Researcher: The target is a putative lipoprotein from Sporocytophaga, and the binder is a small helical protein.
Target sequence: MACSKPEKKELSISDFETKIKSDMDYYSMVETFGKPSKDIGRGIHIYVYELKDSTKMLVGFTDKVLYAKQINRKEEIVKDLLVGN
Starting binder sequence: SMSIEEAIKKIKEAAKKRDKKELIALVKELIDLLKEANEKKPDKDIKKLIKSGKGILAHLLDPNAENEEMPFVIGIEEVVAWANLVEKKIKQ

Folding the sequences together gives this model.
């Protein structure tokens, strides 16, 4: 018997730590994490994902993932997942 | 007259200092350097980078951006990402 999934995907930092890769395209990113809640970039895309611990994941993006950084409510970077990419 | 490579280095240093005024000046300068490069040798990727840079500059200069969620962190991250794309292009 298959369990029904929640309508709203809850994302954790662990989901990004295990699954985010540099060079993921938009389709792969959305398939993996769902649609971002917004795009706050104006020159380069900066996709925002709300995490269940009330932090945010900022995903820098052009035609593919460039960076992924967790920020807290004080706008401090608390984790940088793709360092050196 | 600053090189593209030097402008990129200074942008990254200014980003670490969170110096918005210096970042605006350096973004303007790098845009001009890219325009000069594109005039000498037209290149579709350089044209895209100029367009992205103009968007970033408009974002940095927008007084209403202070009302956006995380306005300054966003501006810094956008500038650094753009500078890294420029760096990657010129090293090809």
């Amino acid at each position: 018997m298959a369990c029904s999934k929640p309508e709203k995907k809850e994302l954790s930092i662990s989901d990004f730590e295990t699954k985010i890769k540099s060079d993921m395209d938009y389709y792969s990113m959305v398939e993996t994490f769902g649609k971002p809640s917004k795009d706050i970039g104006r020159g380069i895309h900066i996709y925002v994902y709300e995490l269940k611990d009330s932090t945010k994941m900022l995903v820098g993006f052009t035609d593919k993932v460039l960076y992924a950084k967790q920020i807290n409510r004080k706008e401090e970077i608390v984790k940088d997942l793709l360092v050196g990419n | 007259s600053m090189s593209i490579e030097e402008a990129i280095k200074k942008i990254k240093e200014a980003a670490k200092k969170r110096d918005k005024k210096e970042l605006i000046a350096l973004v303007k300068e790098l845009i001009d350097l890219l325009k000069e490069a594109n005039e000498k040798k037209p290149d579709k990727d350089i044209k895209k980078l100029i367009k992205s840079g103009k968007g970033i500059l408009a974002h940095l200069l927008d007084p209403n951006a202070e009302n956006e969620e995380m306005p300054f962190v966003i501006g810094i991250e956008e500038v650094v990402a753009w500078a890294n794309l420029v760096e990657k292009k010129i090293k090809q």

Modeller: Every structure and outcome here is computed by a structure prediction model; none has been tested in the laboratory.

Researcher: Predict the consequence of Glu69→Leu + Glu78→Asp + Leu85→Val for target engagement. Position 69 is in a loop, the other two in helix 4.

Modeller: Probably weaker engagement than the running best, which is still the starting design. Leu69 swaps charge for grease, Asp78 shortens an acid and Val85 trims a hydrophobic side chain. Neither binder gets a trustworthy placement on the target, so no contacts explain the drop.

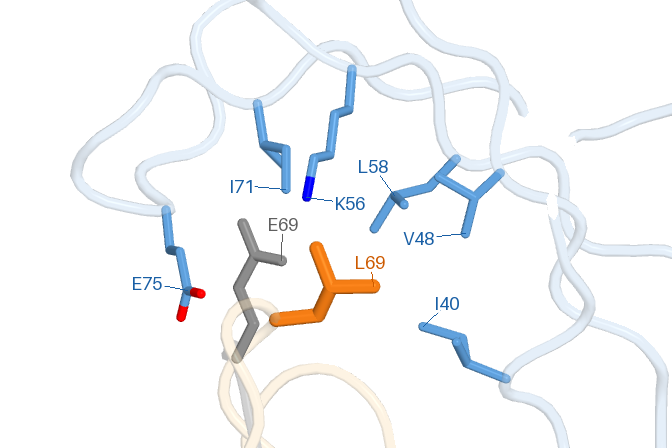
Glu69→Leu, old side chain gray and new one orange, with the old binder laid onto the new pose and the target's Ile40, Val48, Lys56, Leu58, Ile71 and Glu75 in blue. These views use one predicted model apiece and draw its polar contacts as dashes; the discussion ignores those that don't recur across predictions.

Researcher: Which direction does binding move with Glu68→Arg + Pro71→Ala + Leu85→Ala, two loop replacements and one in helix 4?

Modeller: Downward, by prediction, so the starting design remains the running best. Arg68 reverses a charge, while Ala71 and Ala85 are smaller than what they replace. The placement is again uncertain before and after, and the cause stays open.

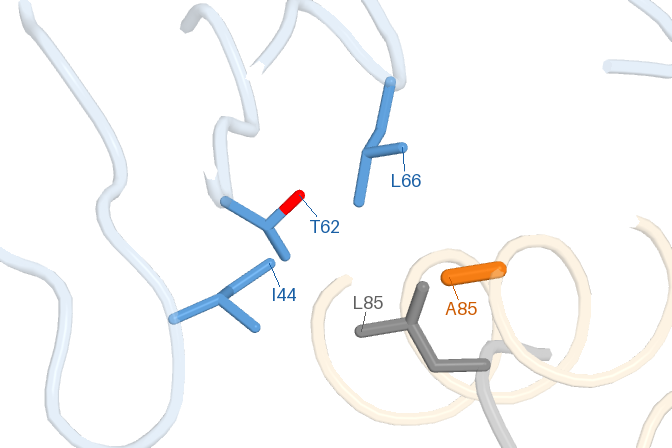
Leu85→Ala in helix 4, with the target's Ile44, Thr62 and Leu66.

Researcher: I'm worried Gly55→Trp + Val73→His might wreck binding. Should I be? One sits in helix 3, the other at the start of helix 4.

Modeller: Yes, binding is predicted to worsen, and the starting design is kept. Trp55 puts a large aromatic where there was no side chain; His73 makes a greasy position more polar. With no reliable contacts in either model, neither change can be singled out.

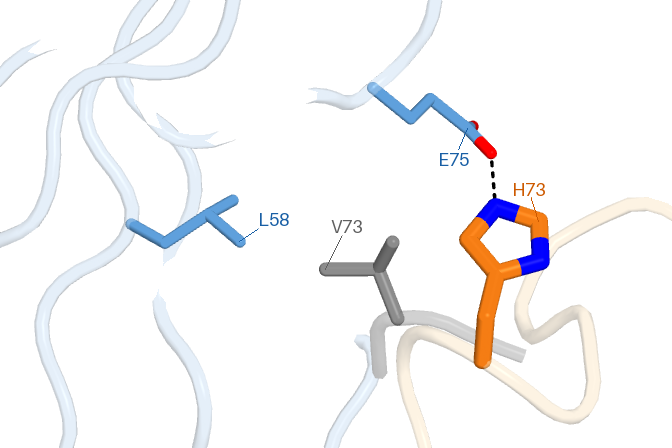
Val73→His, with the target's Leu58 and Glu75.

Researcher: Assuming the Asp62→Ser + Glu69→Phe mutant were built, would it beat the running best at binding the target? Both positions are in the loop between helices 3 and 4.

Modeller: Probably not; it is predicted to fall short, and the running best is unchanged. Both replacements remove a negative charge, and Phe69 adds an aromatic ring. The binder's position is still unsettled, so what those acids were doing can't be read from the model.

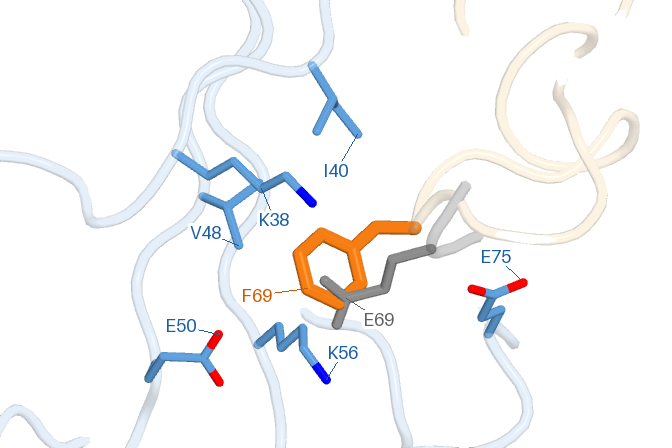
Glu69→Phe, with the target's Lys38, Ile40, Val48, Glu50, Lys56 and Glu75.

Researcher: Which direction does the affinity for the target move with Val73→Leu + Ile74→Lys + Glu77→Arg, all in helix 4?

Modeller: Downward, according to the prediction; the starting design stays in place. Leu73 remains hydrophobic, Lys74 brings charge to a greasy position, and Arg77 turns a negative charge positive. No dependable contact shows which of these matters.

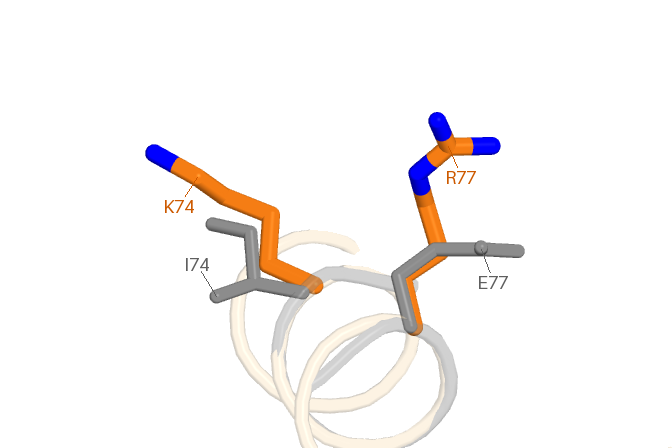
Glu77→Arg and Ile74→Lys, with the old binder laid onto the new pose and no target residue close enough to be drawn.

Researcher: Does Ala7→Val + Ala65→Gly + Gly75→Gln bring about stronger binding than that of the running best? These sit in helix 1, the loop and helix 4.

Modeller: Yes, stronger binding is predicted, and this mutant becomes the running best. Part of the interface can now be read. Gly65 comes near the target's Arg42, but only lightly, and Val7 and Gln75 have no lasting contact. The three arrived together, and their own contacts don't explain the gain.

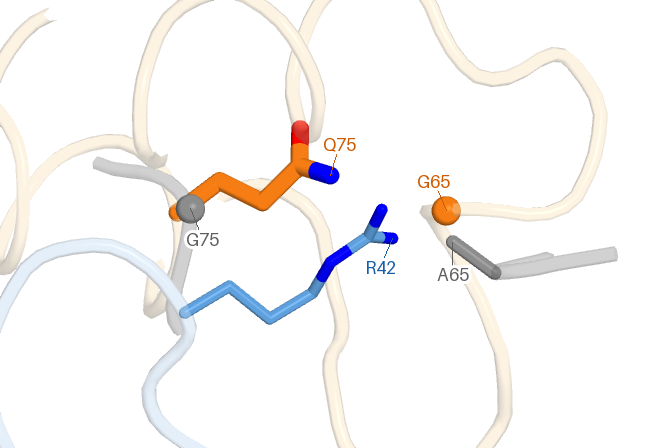
Ala65→Gly and Gly75→Gln, with the target's Arg42.

Researcher: On that design, predict the consequence of Ser52→Leu + Pro71→Leu + Glu78→Lys for target engagement.

Modeller: Probably much weaker engagement, so the previous design is retained. There, Ser52 in helix 3 hydrogen-bonds to the backbone of the target's Gly43, loop residue Pro71 rests against Glu75, and Glu78 in helix 4 hydrogen-bonds to the backbone of Arg42, Gly43 and Ile44. The mutant loses its reliable placement. Lys78 may be repelled by Arg42, since both are positive, but the replacements aren't separated.

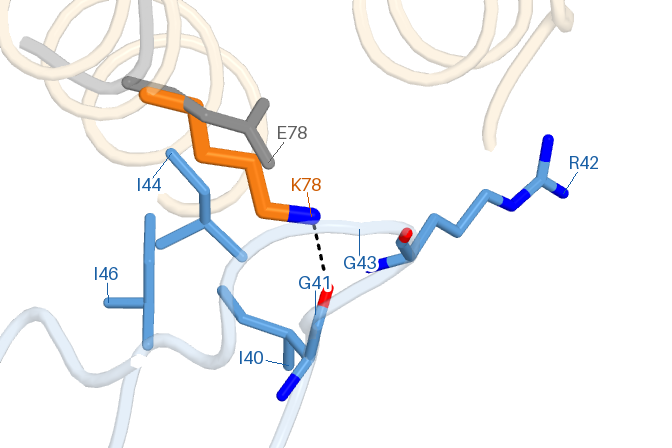
Glu78→Lys, with the target's Ile40, Gly41, Arg42, Gly43, Ile44 and Ile46.

Researcher: Which direction does binding move with Glu77→Gln + Glu78→Asn, neighbours in helix 4?

Modeller: Upward, and by a large predicted margin; this pair is carried forward. Gln77 gives up a salt bridge with the target's Lys69 but still lies against Lys69 and Ile77. Asn78 keeps a hydrogen bond to Ile44's backbone and gains one to Tyr67. That new partner may help, yet Ser52's hydrogen bond to Gly43 is lost, so the contacts don't fully account for the jump.

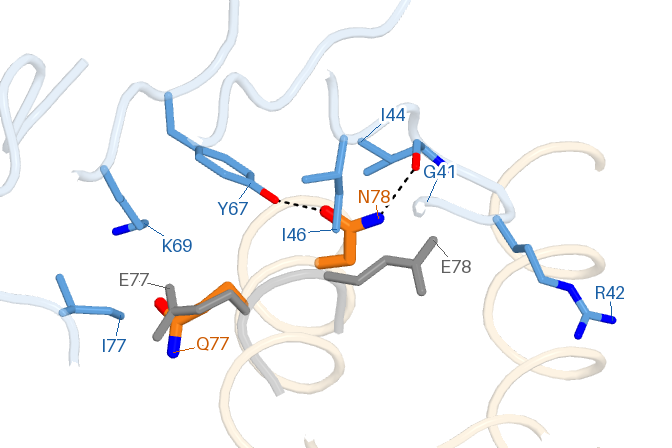
Glu78→Asn and Glu77→Gln, with the target's Gly41, Arg42, Ile44, Ile46, Tyr67, Lys69 and Ile77.

Researcher: I'm worried Ser52→Tyr + Glu69→Ile + Asn78→Ile might wreck binding. Should I be?

Modeller: Yes, binding is predicted to worsen badly, and the running best stands. In it, Ser52 sits against Gly43, Glu69 forms a salt bridge with Lys38, and Asn78 hydrogen-bonds to Ile44's backbone and Tyr67. None of this survives with confidence. Ile78 has no polar group in its side chain to replace those hydrogen bonds, a likely part of the problem.

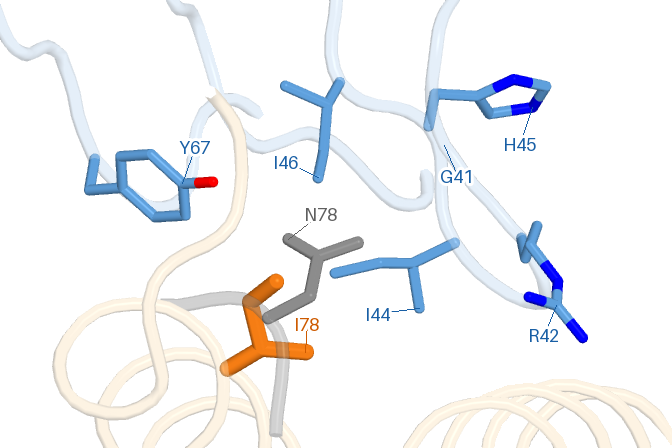
Asn78→Ile, with the target's Gly41, Arg42, Ile44, His45, Ile46 and Tyr67.

Researcher: Assuming the Ser52→Ala + Gly55→Met + Asp62→Gln mutant were built, would it beat the running best at binding the target?

Modeller: Probably not; it is predicted to fall far short and is dropped. Ala52 still touches Gly43, and Met55 gains contact there. Gln62, being neutral, cannot keep Asp62's salt bridge with Arg42. Yet Asn78 gains a hydrogen bond to Arg42's backbone, so the contacts alone don't explain so large a fall.

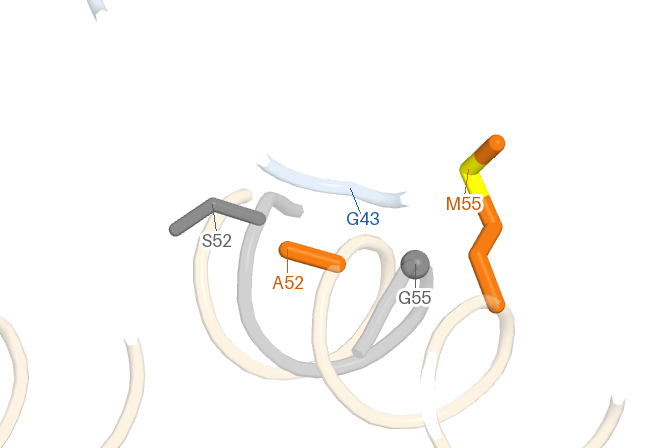
Gly55→Met and Ser52→Ala, with the target's Gly43.

Researcher: Which direction does the affinity for the target move with Ala58→Trp + Pro71→Arg + Asn78→Gln?

Modeller: Sharply downward in the prediction, leaving the running best as it was. Trp58, in helix 3, presses on Arg42, whereas Ala58 only grazed it. Arg71 holds Glu75 less closely than Pro71 did. Gln78 keeps Asn78's contacts, including both hydrogen bonds. The Asp62–Arg42 salt bridge disappears, but which change does the damage is unclear.

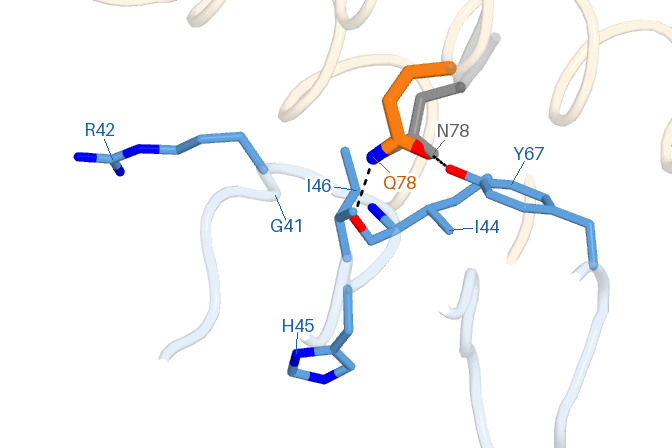
Asn78→Gln, with the target's Gly41, Arg42, Ile44, His45, Ile46 and Tyr67.

Researcher: Does Leu61→Glu + Asn78→Glu bring about stronger binding than that of the running best?

Modeller: No, binding is predicted to weaken greatly; Asn78 remains in the running best. Glu78 loses the Tyr67 hydrogen bond but reaches the backbone of Arg42, Gly43 and Ile44, and Ser52 regains its hydrogen bond to Gly43. Position 61, in helix 3, has no steady target contact either way. The richer contacts don't explain the loss.

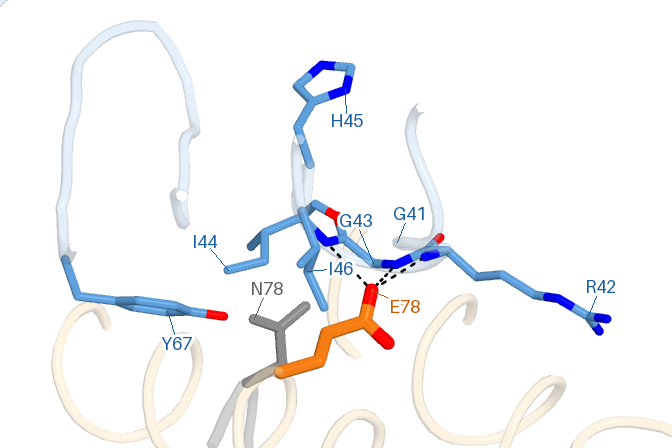
Asn78→Glu, with the target's Gly41, Arg42, Gly43, Ile44, His45, Ile46 and Tyr67.

Researcher: Predict the consequence of Ser52→Asn + Asp62→Tyr + Asn78→Asp for target engagement.

Modeller: Probably much weaker engagement, and the mutant is set aside. The running best has Ser52 against Gly43, Asp62 paired with Arg42, and Asn78 bonded to Ile44's backbone and Tyr67. The new binder has no convincing placement. Tyr62 lacks the charge to pair with Arg42, but the three effects can't be separated.

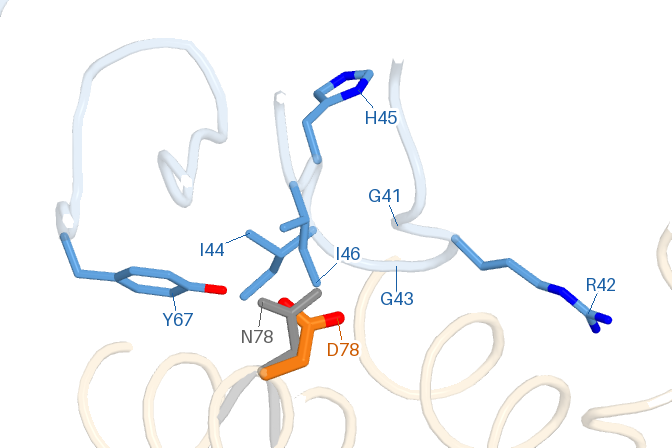
Asn78→Asp, with the target's Gly41, Arg42, Gly43, Ile44, His45, Ile46 and Tyr67.

Researcher: Which direction does binding move with Pro71→Asp + Ala81→Leu, the second being farther along helix 4?

Modeller: Downward, with a large predicted loss, so Pro71 and Ala81 stay. They rest against the target's Glu75 and Tyr67 respectively, and neither contact can be relied on in the mutant. Leu81 is bulkier than Ala81 and may crowd Tyr67, though Asp71 could be equally to blame.

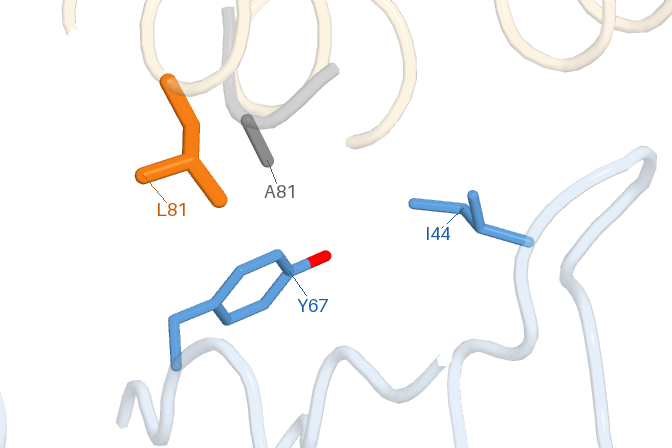
Ala81→Leu, with the target's Ile44 and Tyr67.

Researcher: I'm worried Ile56→Thr + Ala58→Phe + Val73→Ile might wreck binding. Should I be?

Modeller: Yes, binding is predicted to worsen severely, and the running best holds. Thr56 still grazes Arg42, Phe58 lies against it, and Ile73 shifts from Glu75 towards Ile77. Meanwhile Asp62 loses its salt bridge and Asn78 its hydrogen bond to Ile44's backbone. Those polar losses may outweigh the added greasy contact.

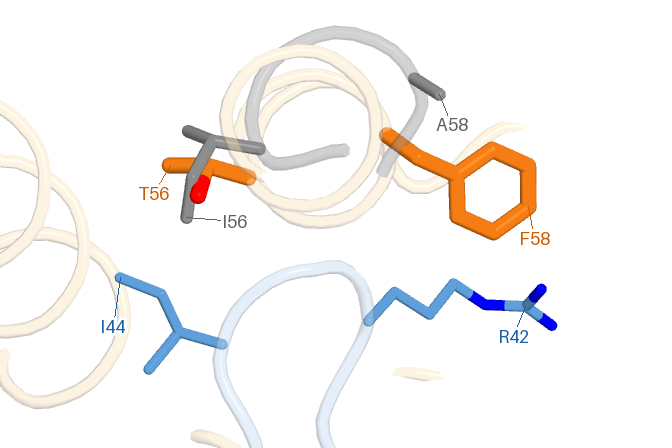
Ile56→Thr and Ala58→Phe, with the target's Arg42 and Ile44.

Researcher: Assuming the Glu69→Asp + Asn78→Val + Leu85→Ile mutant were built, would it beat the running best at binding the target?

Modeller: Probably not; it is predicted to land well below, so all three original residues are kept. They are Glu69, paired with Lys38; Asn78, with its hydrogen bonds; and Leu85, against Leu66. The mutant's placement is unreliable. Val78's side chain can't form hydrogen bonds, which probably hurts, but Asp69 and Ile85 aren't tested apart from it.

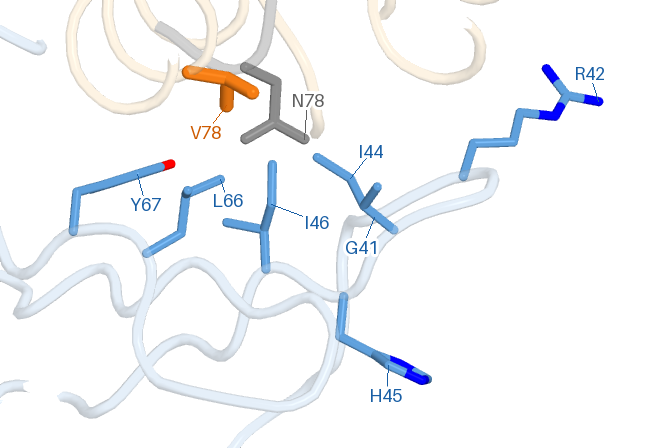
Asn78→Val, with the target's Gly41, Arg42, Ile44, His45, Ile46, Leu66 and Tyr67.

Researcher: Which direction does the affinity for the target move with Ile56→Val + Asp62→Glu + Glu68→Leu?

Modeller: Downward, by prediction, and the running best is untouched. Val56 settles against Ile44, and Glu62 preserves the salt bridge with Arg42. Leu68 gives up a light contact with Glu75, and Gln77 no longer lies against Ile77. Those losses are modest, so the reason remains uncertain.

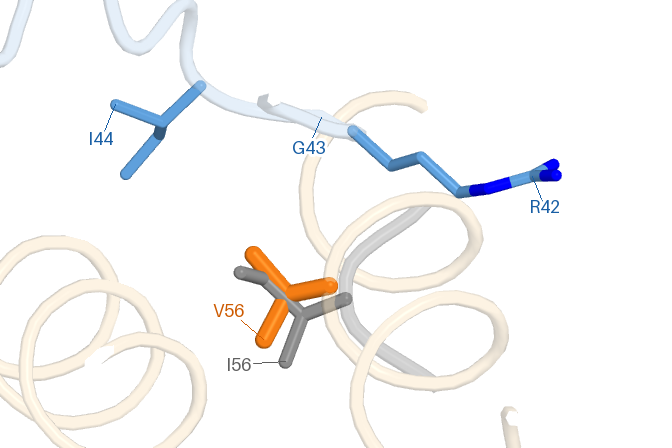
Ile56→Val, with the target's Arg42, Gly43 and Ile44.

Researcher: Does His59→Gly + Glu69→Asp + Asn78→Glu bring about stronger binding than that of the running best?

Modeller: Yes, stronger binding is predicted, and this mutant takes over as the running best. Gly59, in helix 3, gives up most of His59's contact with Arg42. Asp69 pairs with both Lys38 and Lys56. Glu78 trades Tyr67 for the backbone of Arg42, Gly43 and Ile44. Asp62's salt bridge disappears, but Ser52 regains its hydrogen bond to Gly43. The wider polar network may favor binding; no single replacement earns the credit.

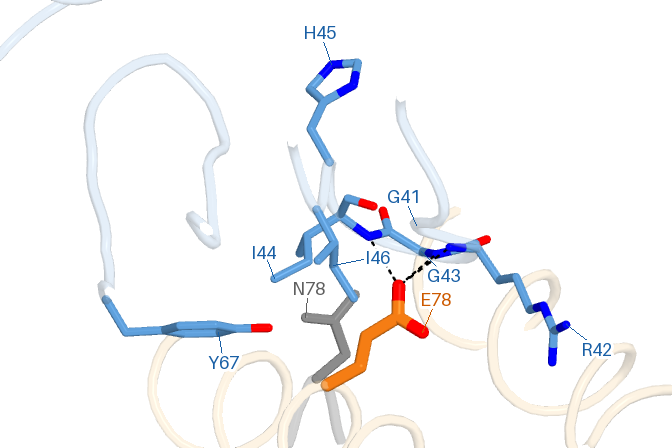
Asn78→Glu, with the target's Gly41, Arg42, Gly43, Ile44, His45, Ile46 and Tyr67.

Researcher: Predict the consequence of Gly59→Met + Glu68→Tyr + Pro71→Thr for target engagement.

Modeller: Probably much weaker engagement, so these replacements are not kept. Gly59 and Glu68 have only light contact, with Arg42 and Glu75 respectively, while Pro71 lies more firmly against Glu75. The mutant loses its dependable placement. Met59 and Tyr68 add bulk, but the model can't say which change is responsible.

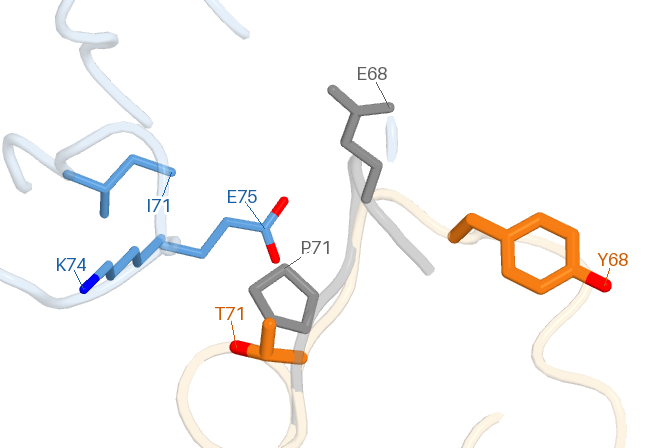
Pro71→Thr and Glu68→Tyr, with the target's Ile71, Lys74 and Glu75.

Researcher: Which design is best overall, and what does this target want from a binder?

Modeller: The best is the mutant with Gly59, Asp69 and Glu78, predicted to be far better than the start.
Final binder sequence: SMSIEEVIKKIKEAAKKRDKKELIALVKELIDLLKEANEKKPDKDIKKLIKSGKGILAGLLDPNGENEDMPFVIQIQEVVAWANLVEKKIKQ

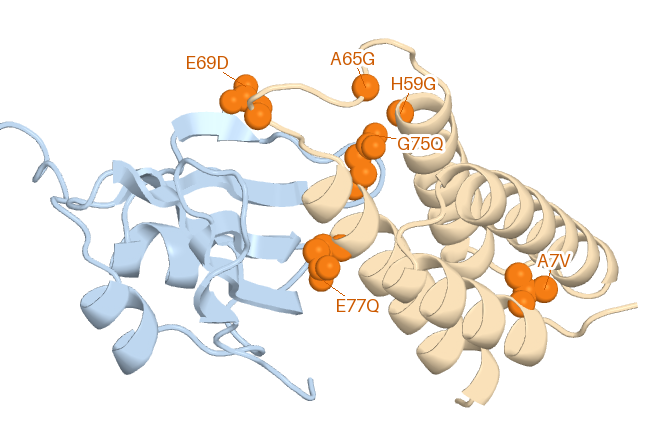
The whole final complex, target pale blue and binder pale orange, with side chains that differ from the start shown as orange spheres.

Modeller: The predictions favor a polar side chain at position 78 that can hydrogen-bond to the backbone around the target's Arg42, Gly43 and Ile44. Glu serves in the final design and Asn in an earlier best. Glu also appears in a much poorer mutant, so it is no guarantee. Lys, Ile and Val are best avoided there; Asp and Gln also fared poorly, always in company.

At 69, an acid suits the target's Lys38 and Lys56, whereas Leu, Phe and Ile occur only in weaker mutants. Ser52, small and polar, suits Gly43; none of its replacements came out ahead.

Along helix 4, the favored pattern is greasy: Val73 and Ile74 near Ile77, Ala81 against Tyr67, and Leu85 against Leu66. Gln77 adds a hydrogen bond to Lys69. In the loop, Met70 covers Ile40 and Ile46, and Pro71 meets Glu75. Replacing Pro71 never paid off, though it was never changed alone.

The cautious advice is to keep these contacts together, avoid extra bulk at 81, and not judge a mutant by its contacts alone: several that gained some were still predicted to bind worse.